Editing a minibinder against a winged helix-turn-helix regulator

The target is a winged helix-turn-helix transcriptional regulator from Cohaesibacter, or possibly one domain of it: MSNVDKVMSALSKRVRRDVMRLLADGGEHRLFELMDKLDIPQSNMSRHLKKLKLAGLVQDERDGQSVRFRISSALGKKEVTFLKAVLALSENHSGGKE

The starting design is an 85-residue minibinder: DSEEEDEDEEEFLRQAERVFRRILEAGRKSASPAVIERELEKSRSYVDEDVYILARGAYEGSRKDGGSPKEFLEEIEEFLRRRRQ

The site on the target is mostly helical. It combines nonpolar residues (V4, M8, L11, F82, V86, L89) with basic ones (K13, R16, R17, R47, K51), and the binder meets it with helices 1, 3 and 4. Every structure and binding outcome here comes from computation, and none has been measured. Each candidate is built on the best design so far, called the working design, and compared with it.

What does E49->T/L54->Y/A55->L do to the starting design? Binder L54 rests against target V7, M8 and L11, while E49 grazes target H93 and A55 grazes target M8. The candidate is far less likely to bind, by the model, which finds no reliable pose for it. Two larger side chains may crowd the surface around target M8, though no single edit can be blamed.

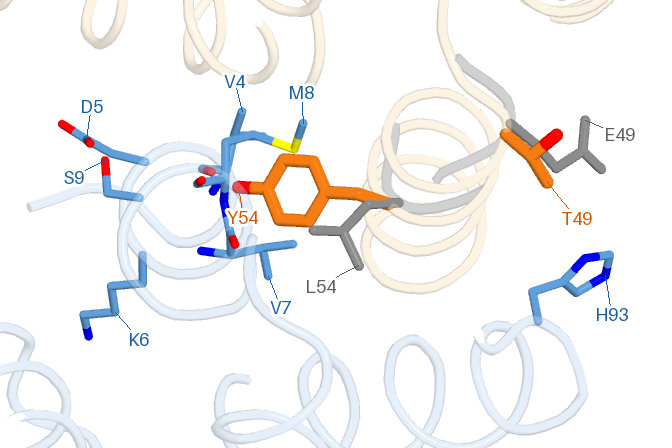
L54->Y and E49->T are overlaid on the earlier pose near target V7, M8 and H93, with old side chains gray, new ones orange and target residues blue. Dashes in these pictures mark polar contacts in a single prediction; a bond that most other predictions lack is treated as absent in the text.

What follows from L13->T, where the binder's leucine lies against target M8? Predicted affinity is lower. Threonine holds no steady contact, and the salt bridge from binder D6 to target K51 disappears, although one forms from binder D50 to target R17. A short, polar side chain probably covers the methionine poorly.

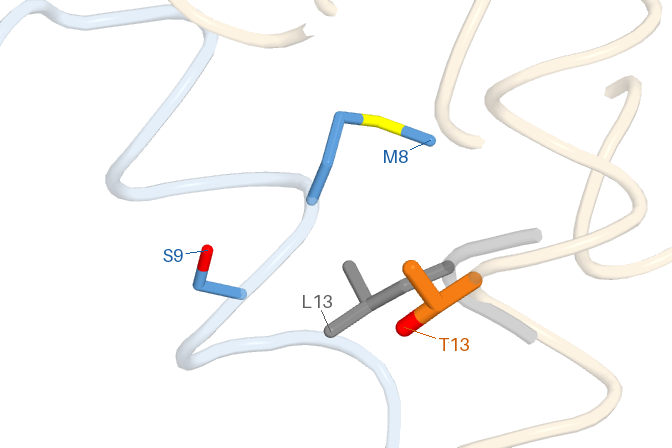
L13->T is shown with target M8 and S9.

How does D50->L fare, given that the binder's aspartate only brushes target R17 and H93? It is predicted to be very harmful, and no convincing complex emerges. Leucine cannot pair with an arginine as a carboxylate can, so the charge may matter more than the light contact suggests.

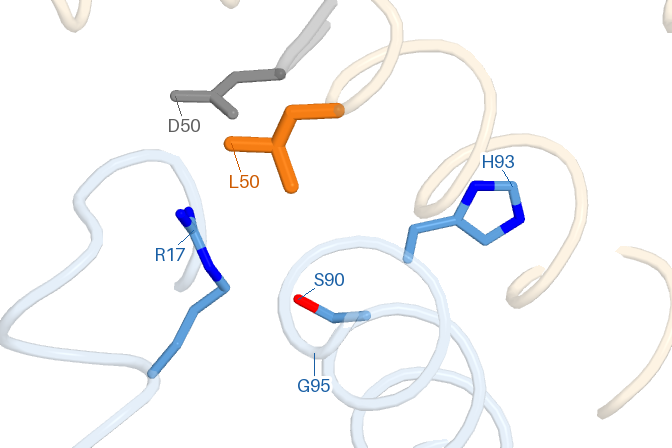
D50->L is shown with target R17, S90 and H93.

What happens with E75->A in helix 4? The binder's glutamate touches target S2 and V4 and hydrogen-bonds to the backbone of V4. The edit is predicted to strengthen binding greatly, and this candidate becomes the working design. Alanine makes no steady contact itself. Elsewhere, binder D50 gains a salt bridge to target R17, and binder E5 and E9 settle against target K51 and S9, respectively, while a few contacts with target V4, M8 and H48 go. Perhaps a charged group beside the nonpolar V4 cost more than its hydrogen bond repaid, and removing it lets the binder seat differently.

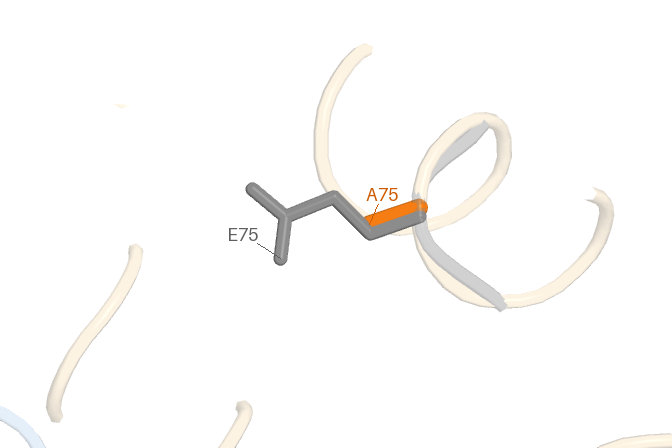
E75->A is shown with the two binders superimposed and no target residue near enough to be drawn.

What is the effect of E5->S/E9->R? Both binder glutamates form salt bridges, E5 with target R16 and R47, and E9 with target R16 and K51. Predicted affinity is about the same, so the working design stands. Serine loses touch with the target, and arginine lies against target M1 and S9. Binder E4 now bridges to target R16 and K51, which suggests that a neighboring acid can stand in for those removed.

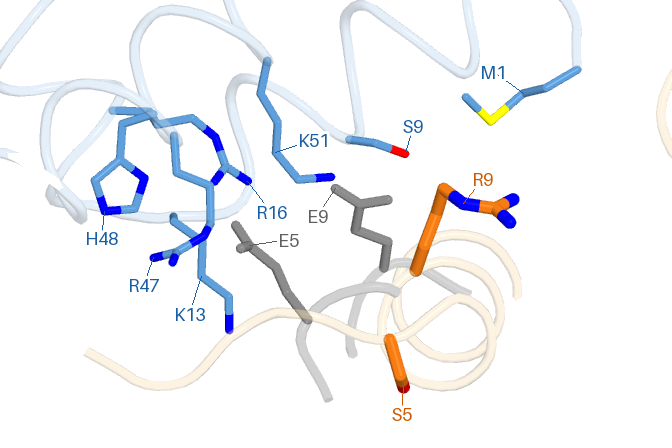
E5->S and E9->R are shown with target M1, S9, R16, R47 and K51.

Where does A16->I/E49->F/I53->V lead? Binder A16 is just within reach of target M8, E49 lies on target H93, and I53 on target S90 and H93. The trio is predicted to weaken binding sharply, leaving no dependable pose. Reshaping two neighbors of H93 at once may spoil the fit there, but the three effects cannot be separated.

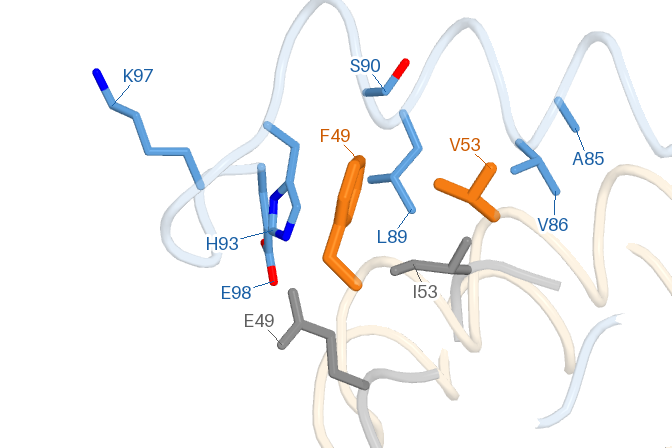
I53->V and E49->F are shown with target L89, S90 and H93.

What about D50->A, now that the binder's aspartate touches target S12 and bridges to target R17? Predicted affinity is much lower. Alanine scarcely reaches R17, the binder shifts, and the salt bridges from binder E5 to target R16 and binder D8 to target K13 break, despite some new contacts. Since both a small and a large nonpolar replacement fare badly, the missing carboxylate is the likely cause.

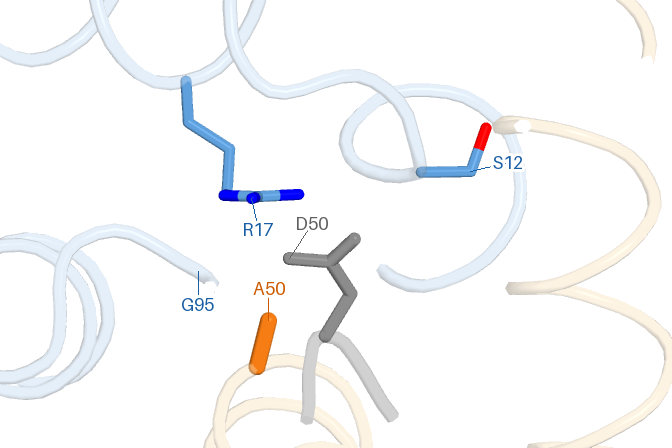
D50->A is shown with target S12 and R17.

How does the model treat D1->L/E9->H? Binder D1 pairs with target R47, and binder E9 touches target S9 and bridges to R16 and K51. This candidate is much less likely to bind, by the model, and cannot be placed with confidence. Losing two acids that face basic residues is a plausible reason. Yet arginine was tolerated at position 9 in another combination, so the loss of E9 alone is not a sufficient explanation.

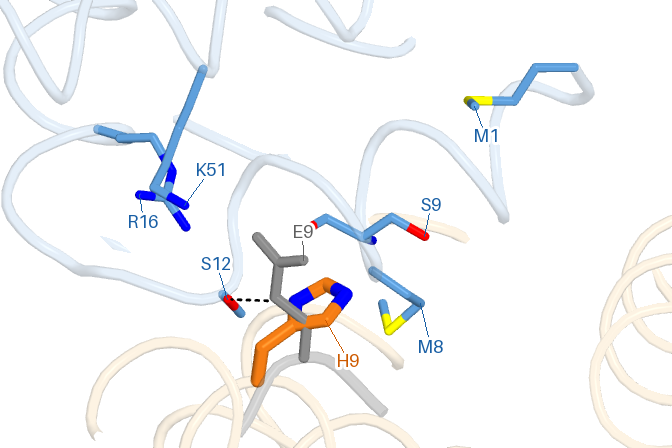
E9->H is shown with target S9, R16 and K51.

What comes of F20->Y/R56->W/D65->L? Binder F20 contacts target M8, R56 contacts target L89, and D65 lies against target K78 and T81, hydrogen-bonding to the latter. Together the edits are predicted to be harmful. Tyrosine and tryptophan hardly reach M8 and L89, and leucine adds contact with target K77 but gives up the hydrogen bond. Binder R83 also loses its salt bridge to target D5. Looser packing and lost polar contacts may both contribute.

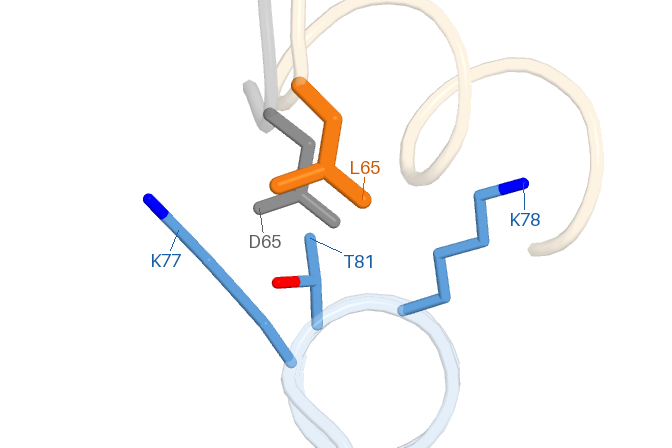
D65->L is shown with target K77, K78 and T81.

What does E5->D/F12->R/I53->L bring? Binder E5 bridges to target R16 and R47, F12 covers target M8 and S12, and I53 meets target S90 and H93. Predicted affinity is far lower, and the pose is unresolved. F12->R is a reasonable suspect, as it swaps an aromatic ring for a positive charge beside a methionine on an already basic surface, but it is not tested alone.

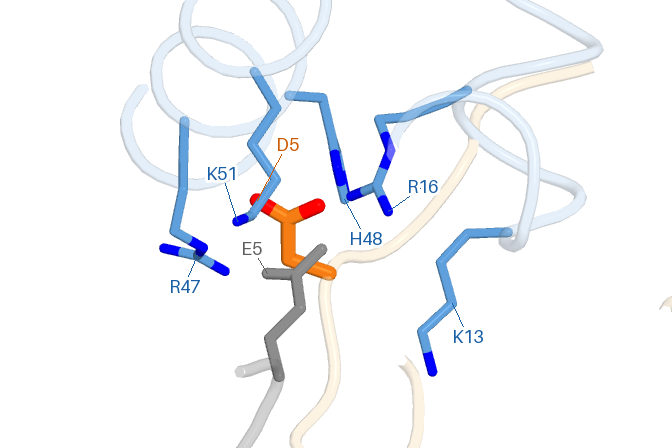
E5->D is overlaid on the earlier pose near target R16, R47 and K51.

What results from A58->K, where the binder's alanine sits against target F82? The edit is predicted to weaken binding severely, and the model settles on no trustworthy arrangement. A long, charged lysine probably finds neither room nor a partner where a methyl group meets an aromatic ring.

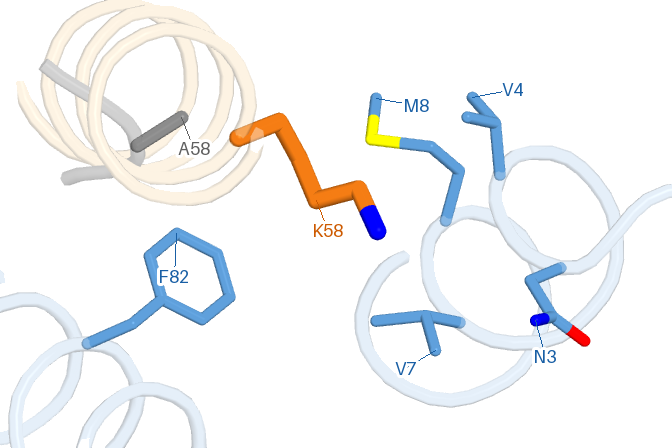
A58->K is shown with target V4, V7, M8 and F82.

How does I53->F turn out, with the binder's isoleucine lying on target S90 and H93? It is predicted to be strongly harmful. Phenylalanine touches the same two residues, but the binder moves and its E5 loses hold of target R16 and K51. The bulkier ring seems to displace the binder, and the contacts gained with target V4, V7 and S12 apparently do not compensate.

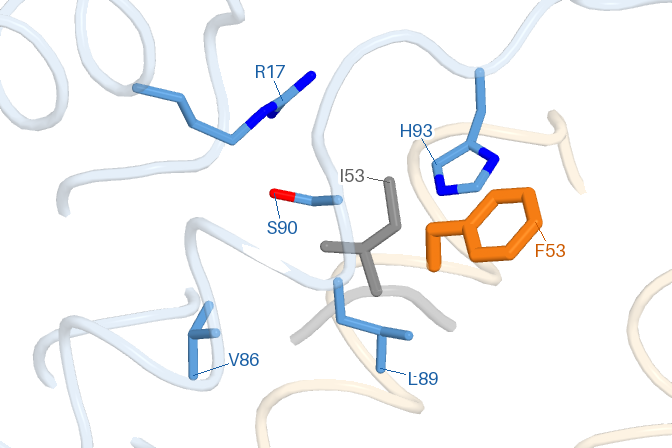
I53->F is shown with target R17, S90 and H93.

What do the edits E9->D/L13->M do? Binder E9 touches target S9 and bridges to R16 and K51, while binder L13 now rests on target D5. Predicted affinity is higher, and the candidate takes over as the working design. Aspartate keeps only the K51 bridge, methionine reaches both target D5 and M8, and binder R44 gains a hydrogen bond to target H93. The flexible methionine may suit this surface better, although either edit could be responsible.

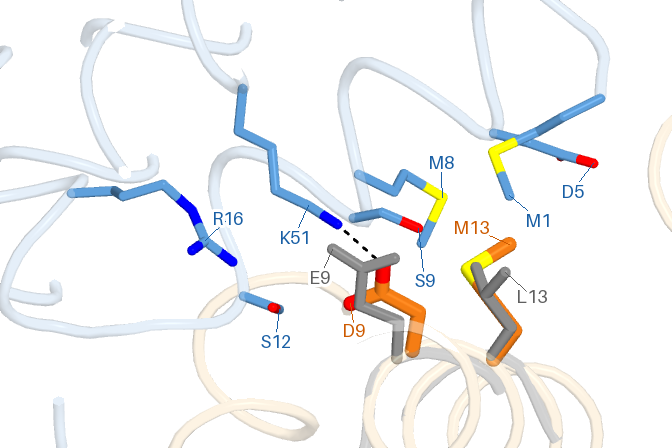
E9->D and L13->M are shown with target D5, M8, S9 and K51.

What is the outcome of E49->A/D50->S/E60->D? Binder E49 contacts target H93, D50 touches target S12 and pairs with R17, and E60 lies on target L89. By the model, the candidate is far less likely to bind, and it has no well-defined pose. This agrees with the earlier replacements of D50, since serine also lacks the charge, though the other two edits may add to the loss.

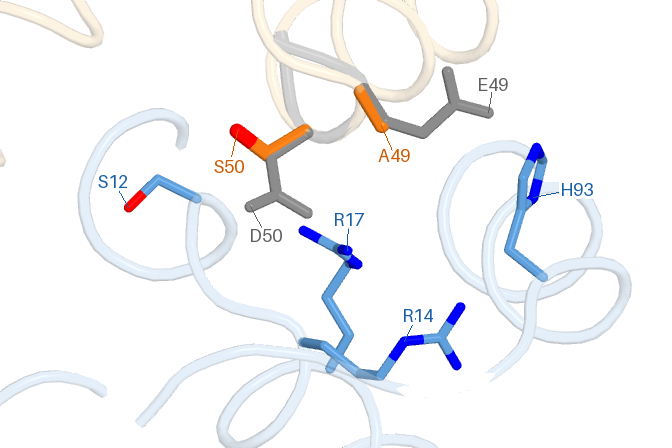
D50->S and E49->A are overlaid on the earlier pose near target S12, R17 and H93.

How does D8->R affect a binder position that forms a salt bridge with target K13? It is predicted to weaken binding greatly, with no credible pose remaining. The reversal presumably turns attraction to the lysine into repulsion.

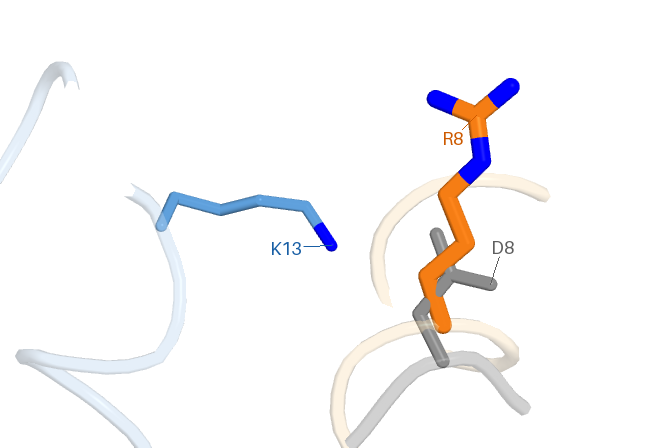
D8->R is shown with target K13.

What does R56->K change, where the binder's arginine leans on target L89? It is predicted to be harmless but no gain, and it is not kept. Lysine makes the same contact, though the hydrogen bond from binder R44 to target H93 lapses. The leucine probably needs only the aliphatic stretch that both side chains offer.

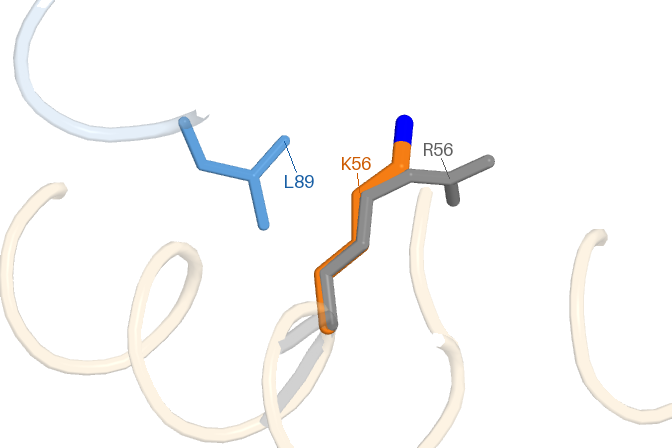
R56->K is shown with target L89.

What happens with M13->R, given that the binder's methionine touches target D5 and M8? Predicted affinity is much lower, and the model cannot dock the candidate reliably. Arginine might have paired with D5, but this result and the earlier threonine both suggest that the position needs a nonpolar side chain beside target M8.

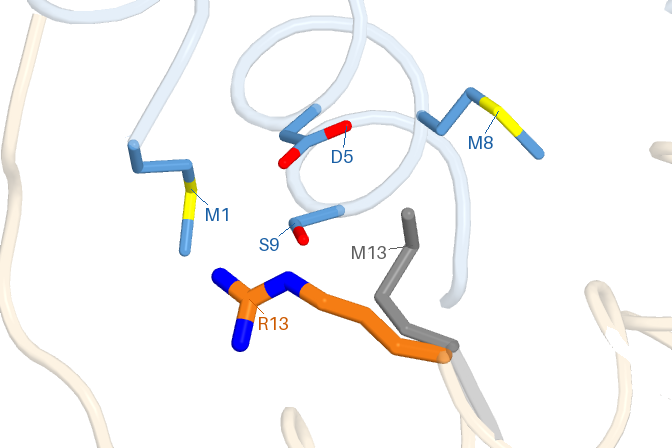
M13->R is overlaid on the earlier pose near target D5, M8 and S9.

How does D1->N/D8->E/A16->L compare? Binder D1 by now has no steady contact, D8 bridges to target K13, and A16 just grazes target M8. The combination is predicted to be helpful and becomes the working design. Asparagine stays free, glutamate preserves the bridge, and leucine presses against M8. Binder L54 regains contact with M8 as F20 and F79 lose it, and binder E5 loses its bridge to target R16. Closer packing from position 16 is a plausible cause, but none of the edits is isolated.

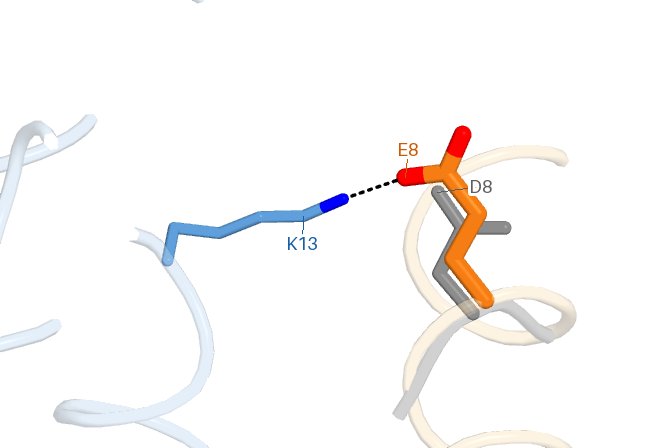
D8->E is shown with target K13.

What does D65->N do, where the binder's aspartate lies against target K78 and T81? Predicted affinity is essentially unchanged, and the edit is not carried forward. Asparagine keeps both contacts and hydrogen-bonds to T81 and the backbone of K78, while binder A58 loses touch with target F82. A negative charge appears unnecessary here.

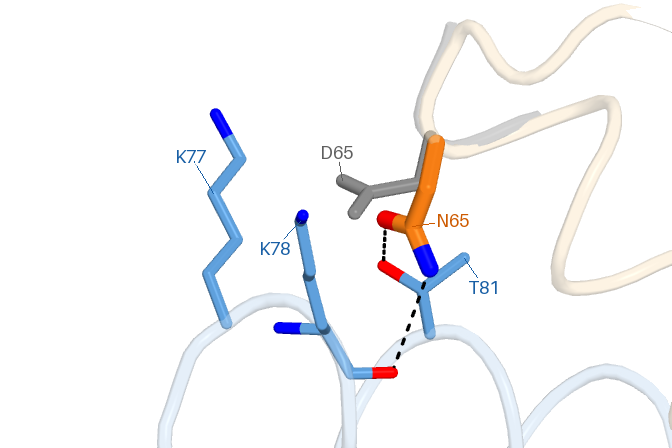
D65->N is shown with target K77, K78 and T81.

The best design overall carries D1->N/D8->E/E9->D/L13->M/A16->L/E75->A. It is far more likely to bind than the starting design, by the model, and its interface is predicted with confidence: NSEEEDEEDEEFMRQLERVFRRILEAGRKSASPAVIERELEKSRSYVDEDVYILARGAYEGSRKDGGSPKEFLEAIEEFLRRRRQ

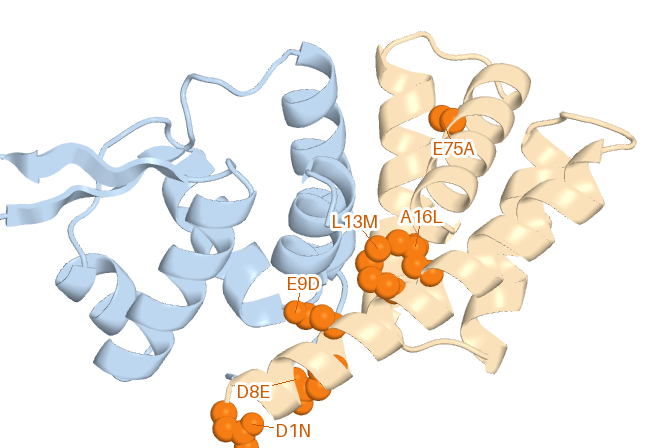
The final complex is shown with the target pale blue, the binder pale orange and the side chains that differ from the start as orange spheres.

For this target, the predictions favor a closely fitted nonpolar core flanked by acids. Binder F12, L16 and L54 gather around target M8, and L54 also reaches target L11, F82 and V86. Next to them, position 13 suits methionine or leucine rather than threonine or arginine. The predictions also favor a small residue at 58 against target F82, isoleucine over phenylalanine at 53 by target S90, and alanine over glutamate at 75.

The best-supported charges are aspartate at binder position 50, facing target R17, and an acid at 8, facing target K13. Acids at 5 and 9 pair with target R47 and K51, though a neighboring acid may substitute. There is more freedom at binder position 56, where arginine or lysine can cover target L89, and at 65, where aspartate or asparagine serves. The changes the predictions argue against are removing the charge at 50, reversing it at 8, placing basic side chains against the nonpolar core, and adding bulk at 53 or 58.